# Side-chain swaps in a minibinder against a Fur family regulator

The target, a Fur family transcriptional regulator from *Siccibacter colletis*, is modelled with this sequence: MELNVTRQEQAELERLILEHDRIAQRFTRPRQMIYLFVRRAGNQGVGAYVLLEALKTYSPNARPATVYRALDYLLRLGLVVKIDSQSKFFARSPHSSQRLCLFMVCSGCGSVHEFIDPFCEKKIEDSVLGAGSIIDKKAVEISVLCEMCHPVAGQRTP

The starting 66-residue minibinder is: MKNKYFNKLSKEVQELFEFLIAMYKNGELKNPKEVIKMFIKIAKKDGLDLDALDIFAKALEEYLSQ

Structure prediction before any mutation:
């Protein structure tokens, strides 16, 4: 059974290969499928069980190890991140650098949004390095109350 | 293998054990009862015989005692 990949999704996969020099030879079909499933989960994220079930729809003989091997590959390349507070996996924004990712995690509803700010990312990395450390996990979780959970903070800006 | 009960499991159940342990370590399963519950759920769905449940539970106990 073949996964129906949209033209937009195929173009995204091709751009990721061009942007990320370590993807090209080892971005196998199961790894592409897991990436697309995580991508399609959006800002709600997805757990390993749901990924296994989704993969079995297209590959009934899919083994559980295939899921975690694909996740490990995607995590190491920075295409997917684990948000510990949600115990779920999220795709990074397309075309994002291999630099630090900032994620706002709503403590009210659990939604996750990537916050892209190259200056903030660089300042955090430089500060950690200046303190004698290297960032091991390139994902920072920022606990927030989103506009739906904190209406006053969601004031409109013209 | 470092777990004598794990070594008694079929290859398919060994792979499921490792997957469920990864979910437990990841925080997706909160406690050993949830690991057992998920084993039963997946085994029923995949048509696996639940005769392995006792050995699976012992393998889990041995893993957690480490």
């Amino acid at each position: 059974m073949e996964l129906n990949v949209t033209r937009q999704e195929q173009a995204e996969l091709e751009r990721l290969i061009l942007e990320h020099d370590r993807i090209a030879q080892r971005f196998t079909r199961p790894r592409q499928m897991i990436y697309l499933f995580v991508r399609r989960a959006g800002n709600q994220g997805v757990g390993a069980y749901v990924l296994l079930e989704a993969l079995k729809t297209y590959s009934p003989n899919a083994r559980p190890a295939t899921v975690y091997r694909a996740l490990d590959y995607l995590l190491r390349l920075g295409l997917v991140v684990k948000i510990d507070s949600q115990s779920k996996f999220f795709a990074r924004s397309p075309h994002s650098s291999q630099r630090l990712c900032l994620f706002m995690v709503c403590s009210g509803c659990g939604s996750v949004h990537e916050f892209i700010d190259p200056f903030c990312e660089k300042k955090i990395e430089d500060s950690v390095l200046g303190a004698g450390s290297i960032i091991d996990k390139k994902a920072v979780e920022i606990s927030v109350l989103c506009e739906m959970c904190h209406p006053v903070a969601g004031q409109r800006t013209p | 293998m470092k777990n004598k009960y794990f070594n008694k499991l079929s290859k398919e159940v060994q792979e499921l054990f490792e997957f469920l342990i990864a979910m437990y370590k990841n925080g997706e399963l909160k406690n050993p009862k949830e690991v057992i519950k998920m084993f039963i759920k997946i085994a029923k769905k995949d048509g696996l015989d639940l005769d392995a449940l006792d050995i699976f539970a012992k393998a889990l106990e041995e893993y957690l005692s480490q």

The site spans helical target residues, including Ala48, Tyr49, Glu53 and Tyr68, the loop residue Arg63, and the strand residues Lys82 and Ser87. The binder meets it with its second and third helices and the loop between them. All structures and outcomes here are computed, and no affinity has been measured. Each mutant is made from, and compared with, the best design so far, called the incumbent.

## Leucine in place of Phe19

With leucine in place of the binder's Phe19, the model expects binding to fall sharply. The phenylalanine, on the second helix, rests against target Ala48, Leu52, Pro64, Val67 and Tyr68. The mutant has no reliable placement, perhaps because leucine cannot cover this hydrophobic patch as a flat ring does.

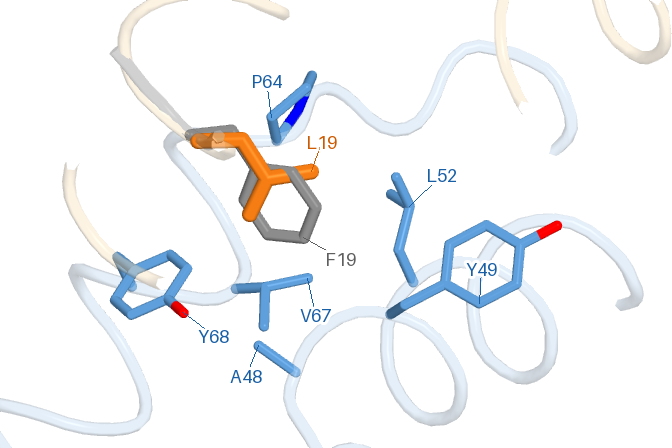
Leucine in place of Phe19, with the old side chain gray, the new one orange, and target residues including Leu52, Val67 and Tyr68 blue. Each close-up shows one of several predicted models, with close polar atoms joined by dashes; some don't hold up in repeat predictions, and the text doesn't count them.

## Valine in place of Ile42

The mutant with valine in place of Ile42 is predicted to engage the target less strongly than the incumbent. Both side chains reach from the third helix to target Tyr49, but valine, a carbon smaller, probably buries less of the ring.

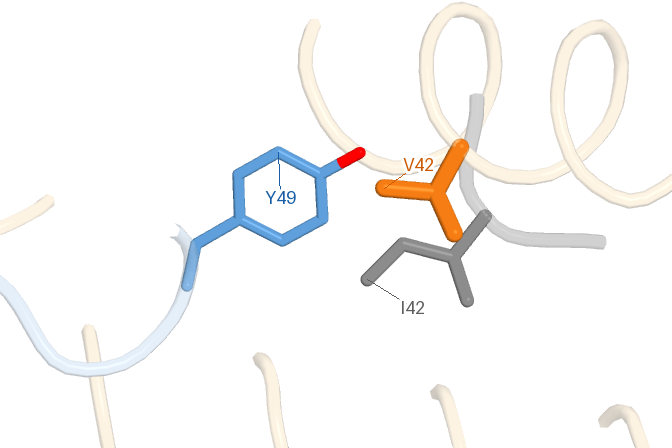
Valine in place of Ile42, beside target Tyr49.

## Glutamine in place of Glu15 and lysine in place of Glu28

With glutamine in place of Glu15 and lysine in place of Glu28, the modelled complex is much less tight. Glu15, on the second helix, forms a salt bridge with target Arg63, while Glu28, in the loop, hydrogen-bonds to the backbone of target Ala48 and Tyr49. The mutant's position is uncertain, and either swap could be responsible.

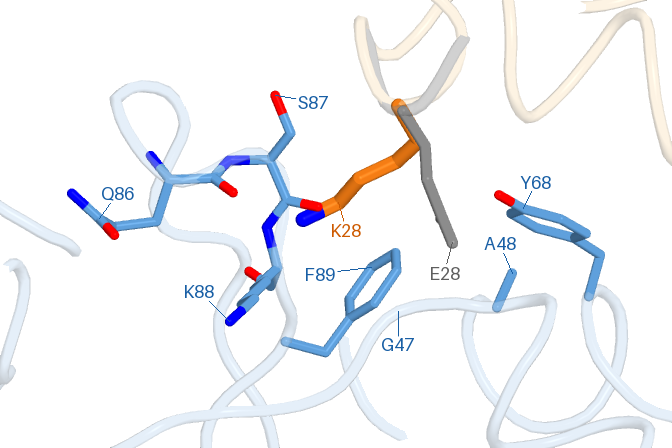
Lysine in place of Glu28, overlaid on the incumbent's pose near target Gly47, Ala48 and Ser87.

## Glutamine in place of Glu28 and glutamate in place of Asp46

For glutamine in place of Glu28 and glutamate in place of Asp46, expected binding drops steeply, and no dependable pose emerges. Glutamine's neutral amide may accept the target's backbone hydrogen bonds less well than a carboxylate. However, the second swap lengthens the third-helix partner of target Lys56, and the effects cannot be separated.

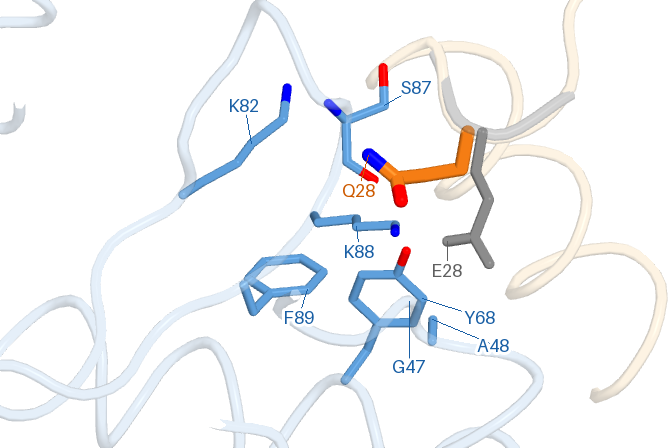
Glutamine in place of Glu28, overlaid on the incumbent's pose near target Gly47, Ala48 and Ser87.

## Phenylalanine in place of Met23

The mutant with phenylalanine in place of Met23 is predicted to engage the target far more weakly. The flexible methionine extends from the second helix to target Tyr49. A rigid ring may not fit there, though the resulting arrangement is too uncertain to confirm a clash.

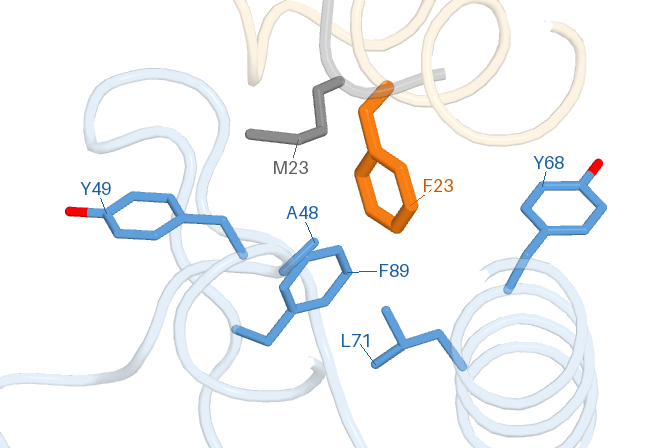
Phenylalanine in place of Met23, near target Ala48, Tyr49 and Tyr68.

## Phenylalanine in place of Lys41

With phenylalanine in place of Lys41, the computed complex is less tight than the incumbent's. The lysine, on the third helix, lies against target Tyr49. Although aromatic rings often pack well together, this mutant has no well-defined pose, so lysine's flexibility or charge may matter.

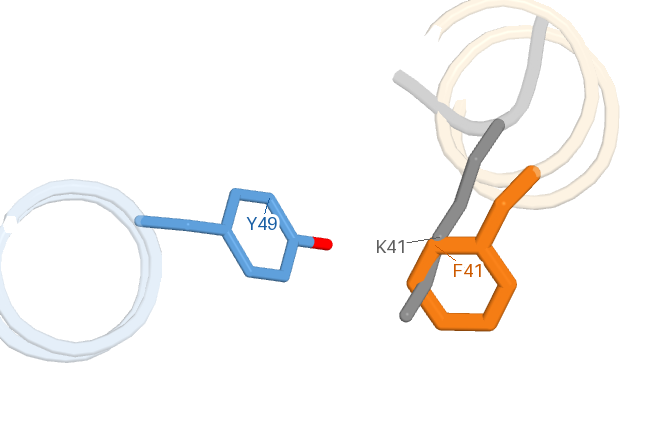
Phenylalanine in place of Lys41, beside target Tyr49.

## Methionine in place of Phe19

For methionine in place of Phe19, the model expects a large loss of binding. As with leucine, the binder cannot be placed with confidence, which suggests that hydrophobicity alone does not satisfy the patch around target Leu52 and Val67.

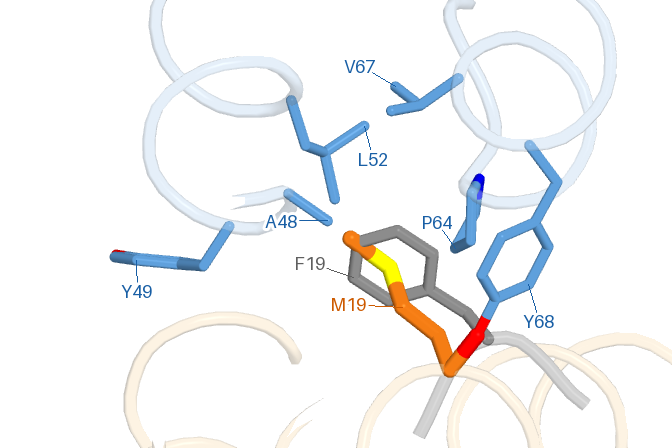
Methionine in place of Phe19, among target Ala48, Leu52, Pro64, Val67 and Tyr68.

## Alanine in place of Asp46

The mutant with alanine in place of Asp46 is predicted to engage the target more strongly, and becomes the incumbent. The salt bridge to target Lys56 disappears and alanine makes no lasting contact, while the binder's Met23 now also touches target Tyr68. The contacts explain this only partly; alanine's preference for helices may contribute.

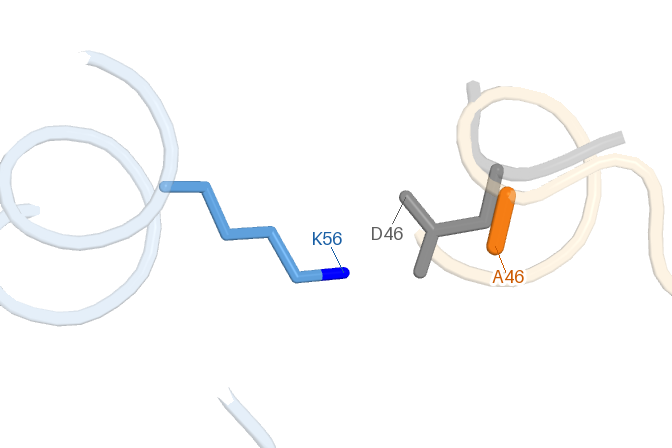
Alanine in place of Asp46, near target Lys56.

## Alanine in place of Glu28

With alanine in place of Glu28, the predicted complex is far looser and its geometry unresolved. The glutamate nestles against target Gly47 and Ala48 and bonds to the backbone of Ala48 and Tyr49. A methyl group cannot supply those hydrogen bonds, and this single swap shows that the position matters in its own right.

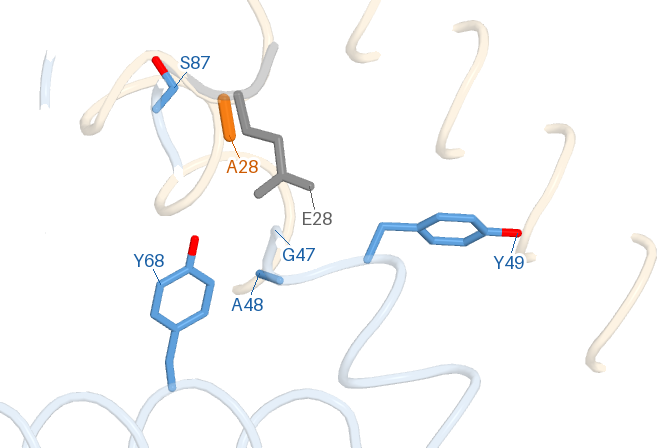
Alanine in place of Glu28, overlaid on the incumbent's pose near target Gly47, Ala48 and Tyr49.

## Histidine in place of Glu28

For histidine in place of Glu28, expected binding falls heavily, again without a trustworthy pose. Histidine can form hydrogen bonds but lacks glutamate's shape and negative charge. Every replacement tried here is consistent with the target's backbone preferring a carboxylate.

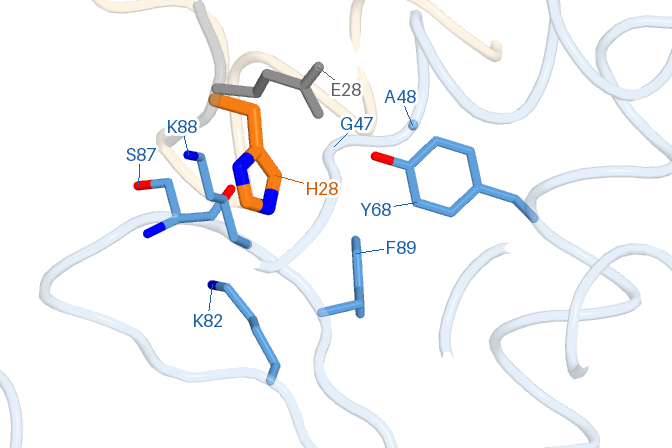
Histidine in place of Glu28, overlaid on the incumbent's pose near target Gly47, Ala48 and Tyr68.

## Glutamate in place of Lys45

The mutant with glutamate in place of Lys45 is predicted to engage the target much less strongly. The lysine, on the third helix, forms a salt bridge with target Glu53. The swap brings negative charges together instead, probably turning attraction into repulsion.

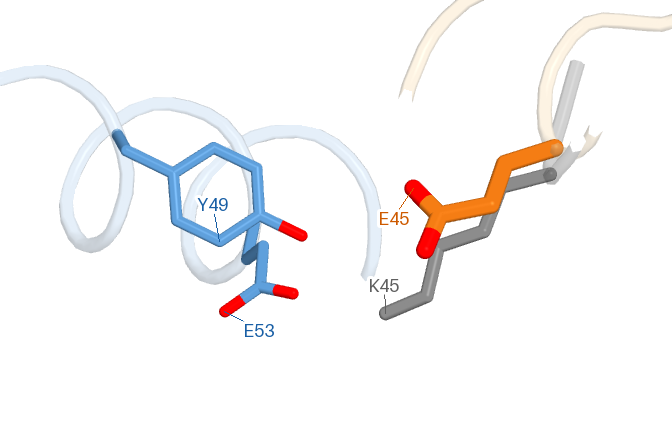
Glutamate in place of Lys45, near target Tyr49 and Glu53.

## Tyrosine in place of Glu15 and threonine in place of Gly27

With tyrosine in place of Glu15 and threonine in place of Gly27, the modelled complex is greatly weakened and poorly defined. Tyrosine removes the charge that pairs with target Arg63. Threonine may strain the loop where glycine makes a backbone hydrogen bond with target Ser87. Neither swap is tested alone.

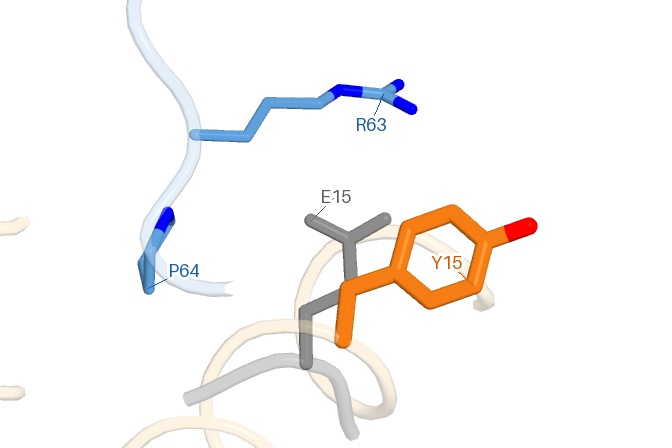
Tyrosine in place of Glu15, overlaid on the incumbent's pose near target Arg63 and Pro64.

## Valine in place of Met23 and proline in place of Lys45

For valine in place of Met23 and proline in place of Lys45, the model expects far weaker binding and finds no convincing placement. Valine may be too short to span target Tyr49 and Tyr68. Proline gives up the bridge to target Glu53 and may distort the third helix. Either could suffice.

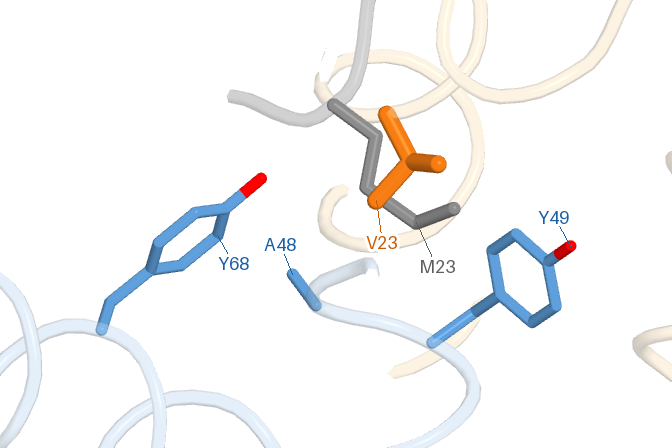
Valine in place of Met23, near target Ala48, Tyr49 and Tyr68.

## Proline in place of Lys11 and arginine in place of Ala22

The mutant with proline in place of Lys11 and arginine in place of Ala22 is predicted to engage the target more strongly, and is carried forward. Both positions lie in the second helix, but position 11 has no persistent target contact before or after. Arginine keeps alanine's contact with target Tyr68 and adds a salt bridge to target Asp72, a plausible contribution that is not isolated.

Elsewhere, the binder's Glu15 reaches target Ala65. Its Glu28 trades the backbone bond to target Tyr49 for a hydrogen bond to Tyr68 and contact with Ser87.

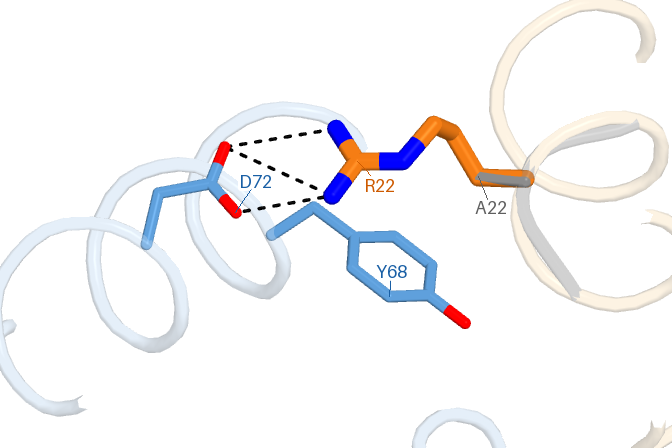
Arginine in place of Ala22, with target Tyr68 and Asp72.

## Aspartate in place of Asn26

With aspartate in place of Asn26, the computed complex is tighter, and this mutant becomes the incumbent. The asparagine, late in the second helix, already packs against and hydrogen-bonds to target Lys82. Similar in size but charged, aspartate adds a salt bridge to that lysine and a hydrogen bond to target Tyr68, which probably explains the gain.

The binder's Met23 also gains a backbone hydrogen bond with target Tyr68, while its Glu28 leaves target Tyr68 and Ser87 and returns to the backbone of Tyr49.

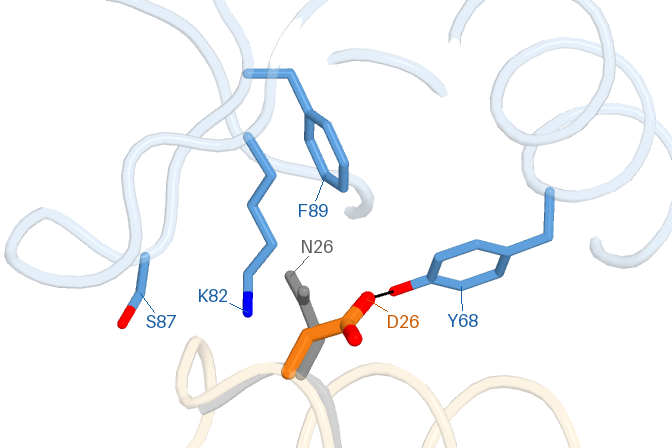
Aspartate in place of Asn26, with target Tyr68, Lys82, Ser87 and Phe89.

## Tryptophan in place of Phe19

For tryptophan in place of Phe19, expected binding declines sharply and the pose becomes unreliable. The larger ring may overfill the space between target Leu52, Pro64 and Tyr68. Together with leucine and methionine, this suggests that the patch selects for both shape and size.

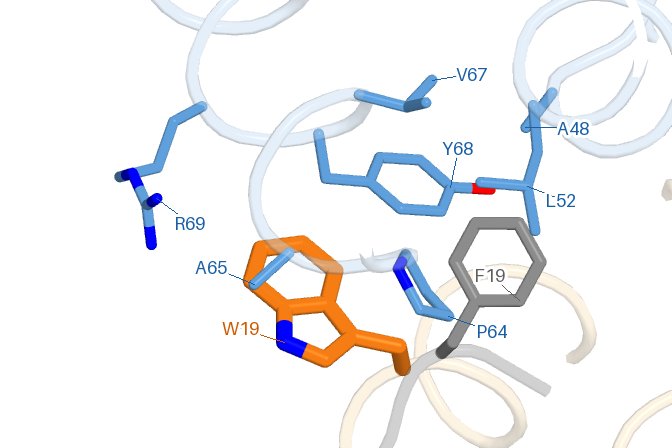
Tryptophan in place of Phe19, among target Ala48, Leu52, Pro64, Val67 and Tyr68.

## Aspartate in place of Asn7 and aspartate in place of Glu15

The mutant with aspartate in place of both Asn7 and Glu15 is predicted to engage the target about as strongly as the incumbent, which is retained. Position 7, on the first helix, makes no sustained target contact with either residue. The shorter Asp15 loses target Ala65 but keeps the Arg63 salt bridge and Pro64 contact, hinting that charge matters more than reach.

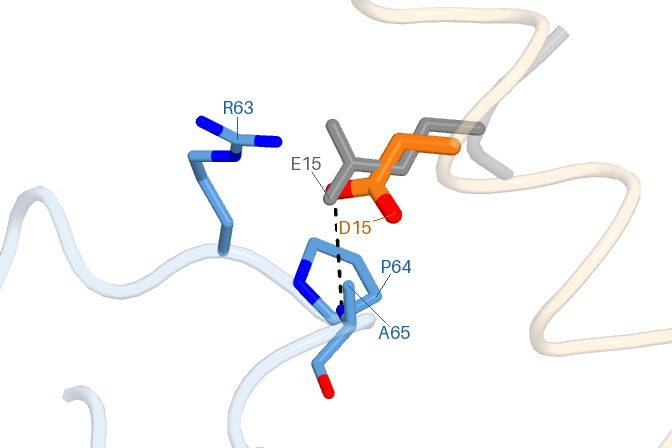
Aspartate in place of Glu15, near target Arg63, Pro64 and Ala65.

## Valine in place of Leu20

With valine in place of Leu20, the modelled complex is about as tight as before, and the incumbent stays. Neither side chain at this second-helix position consistently touches the target. The binder's Ile42 gains contact with target Leu52 and its Asp26 loses the hydrogen bond to target Tyr68, with little net effect.

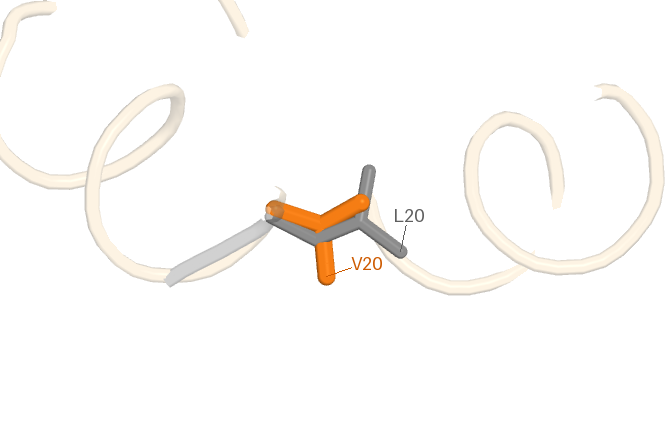
Valine in place of Leu20, with no target residue close enough to be drawn.

## What the predictions favor

The best design carries Pro11, Arg22, Asp26 and Ala46. It has a confidently modelled interface and is predicted to bind far better than the starting binder.

Its sequence is: MKNKYFNKLSPEVQELFEFLIRMYKDGELKNPKEVIKMFIKIAKKAGLDLDALDIFAKALEEYLSQ

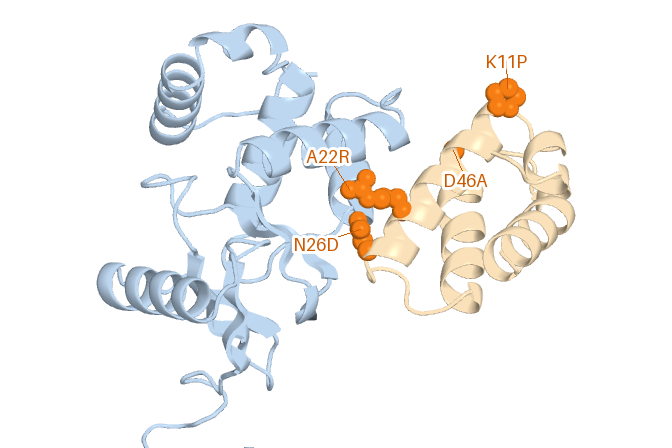
The final complex, with the target pale blue, the binder pale orange and side chains that differ from the start as orange spheres.

At the hydrophobic centre, the predictions favor Phe19 on the target's Ala48, Leu52, Pro64, Val67 and Tyr68 patch, and flexible Met23 across target Tyr49 and Tyr68. The binder's Lys41 and Ile42 help cover Tyr49, alongside the untested Met38. In the binder's loop, they favor Glu28 against the backbone of target Ala48 and Tyr49, next to Gly27, which was changed only in combination.

Around this centre, they favor complementary charges: an acid at binder position 15 for target Arg63, Asp26 for target Lys82, Lys45 for target Glu53, and probably Arg22 for target Asp72. Not every salt bridge is worth keeping, since alanine is preferred at position 46 to the aspartate that pairs with target Lys56. The predictions argue against aliphatic or larger side chains at binder position 19, phenylalanine at 23 or 41, shortening Ile42, removing the carboxylate at 28, and placing an acid opposite target Glu53.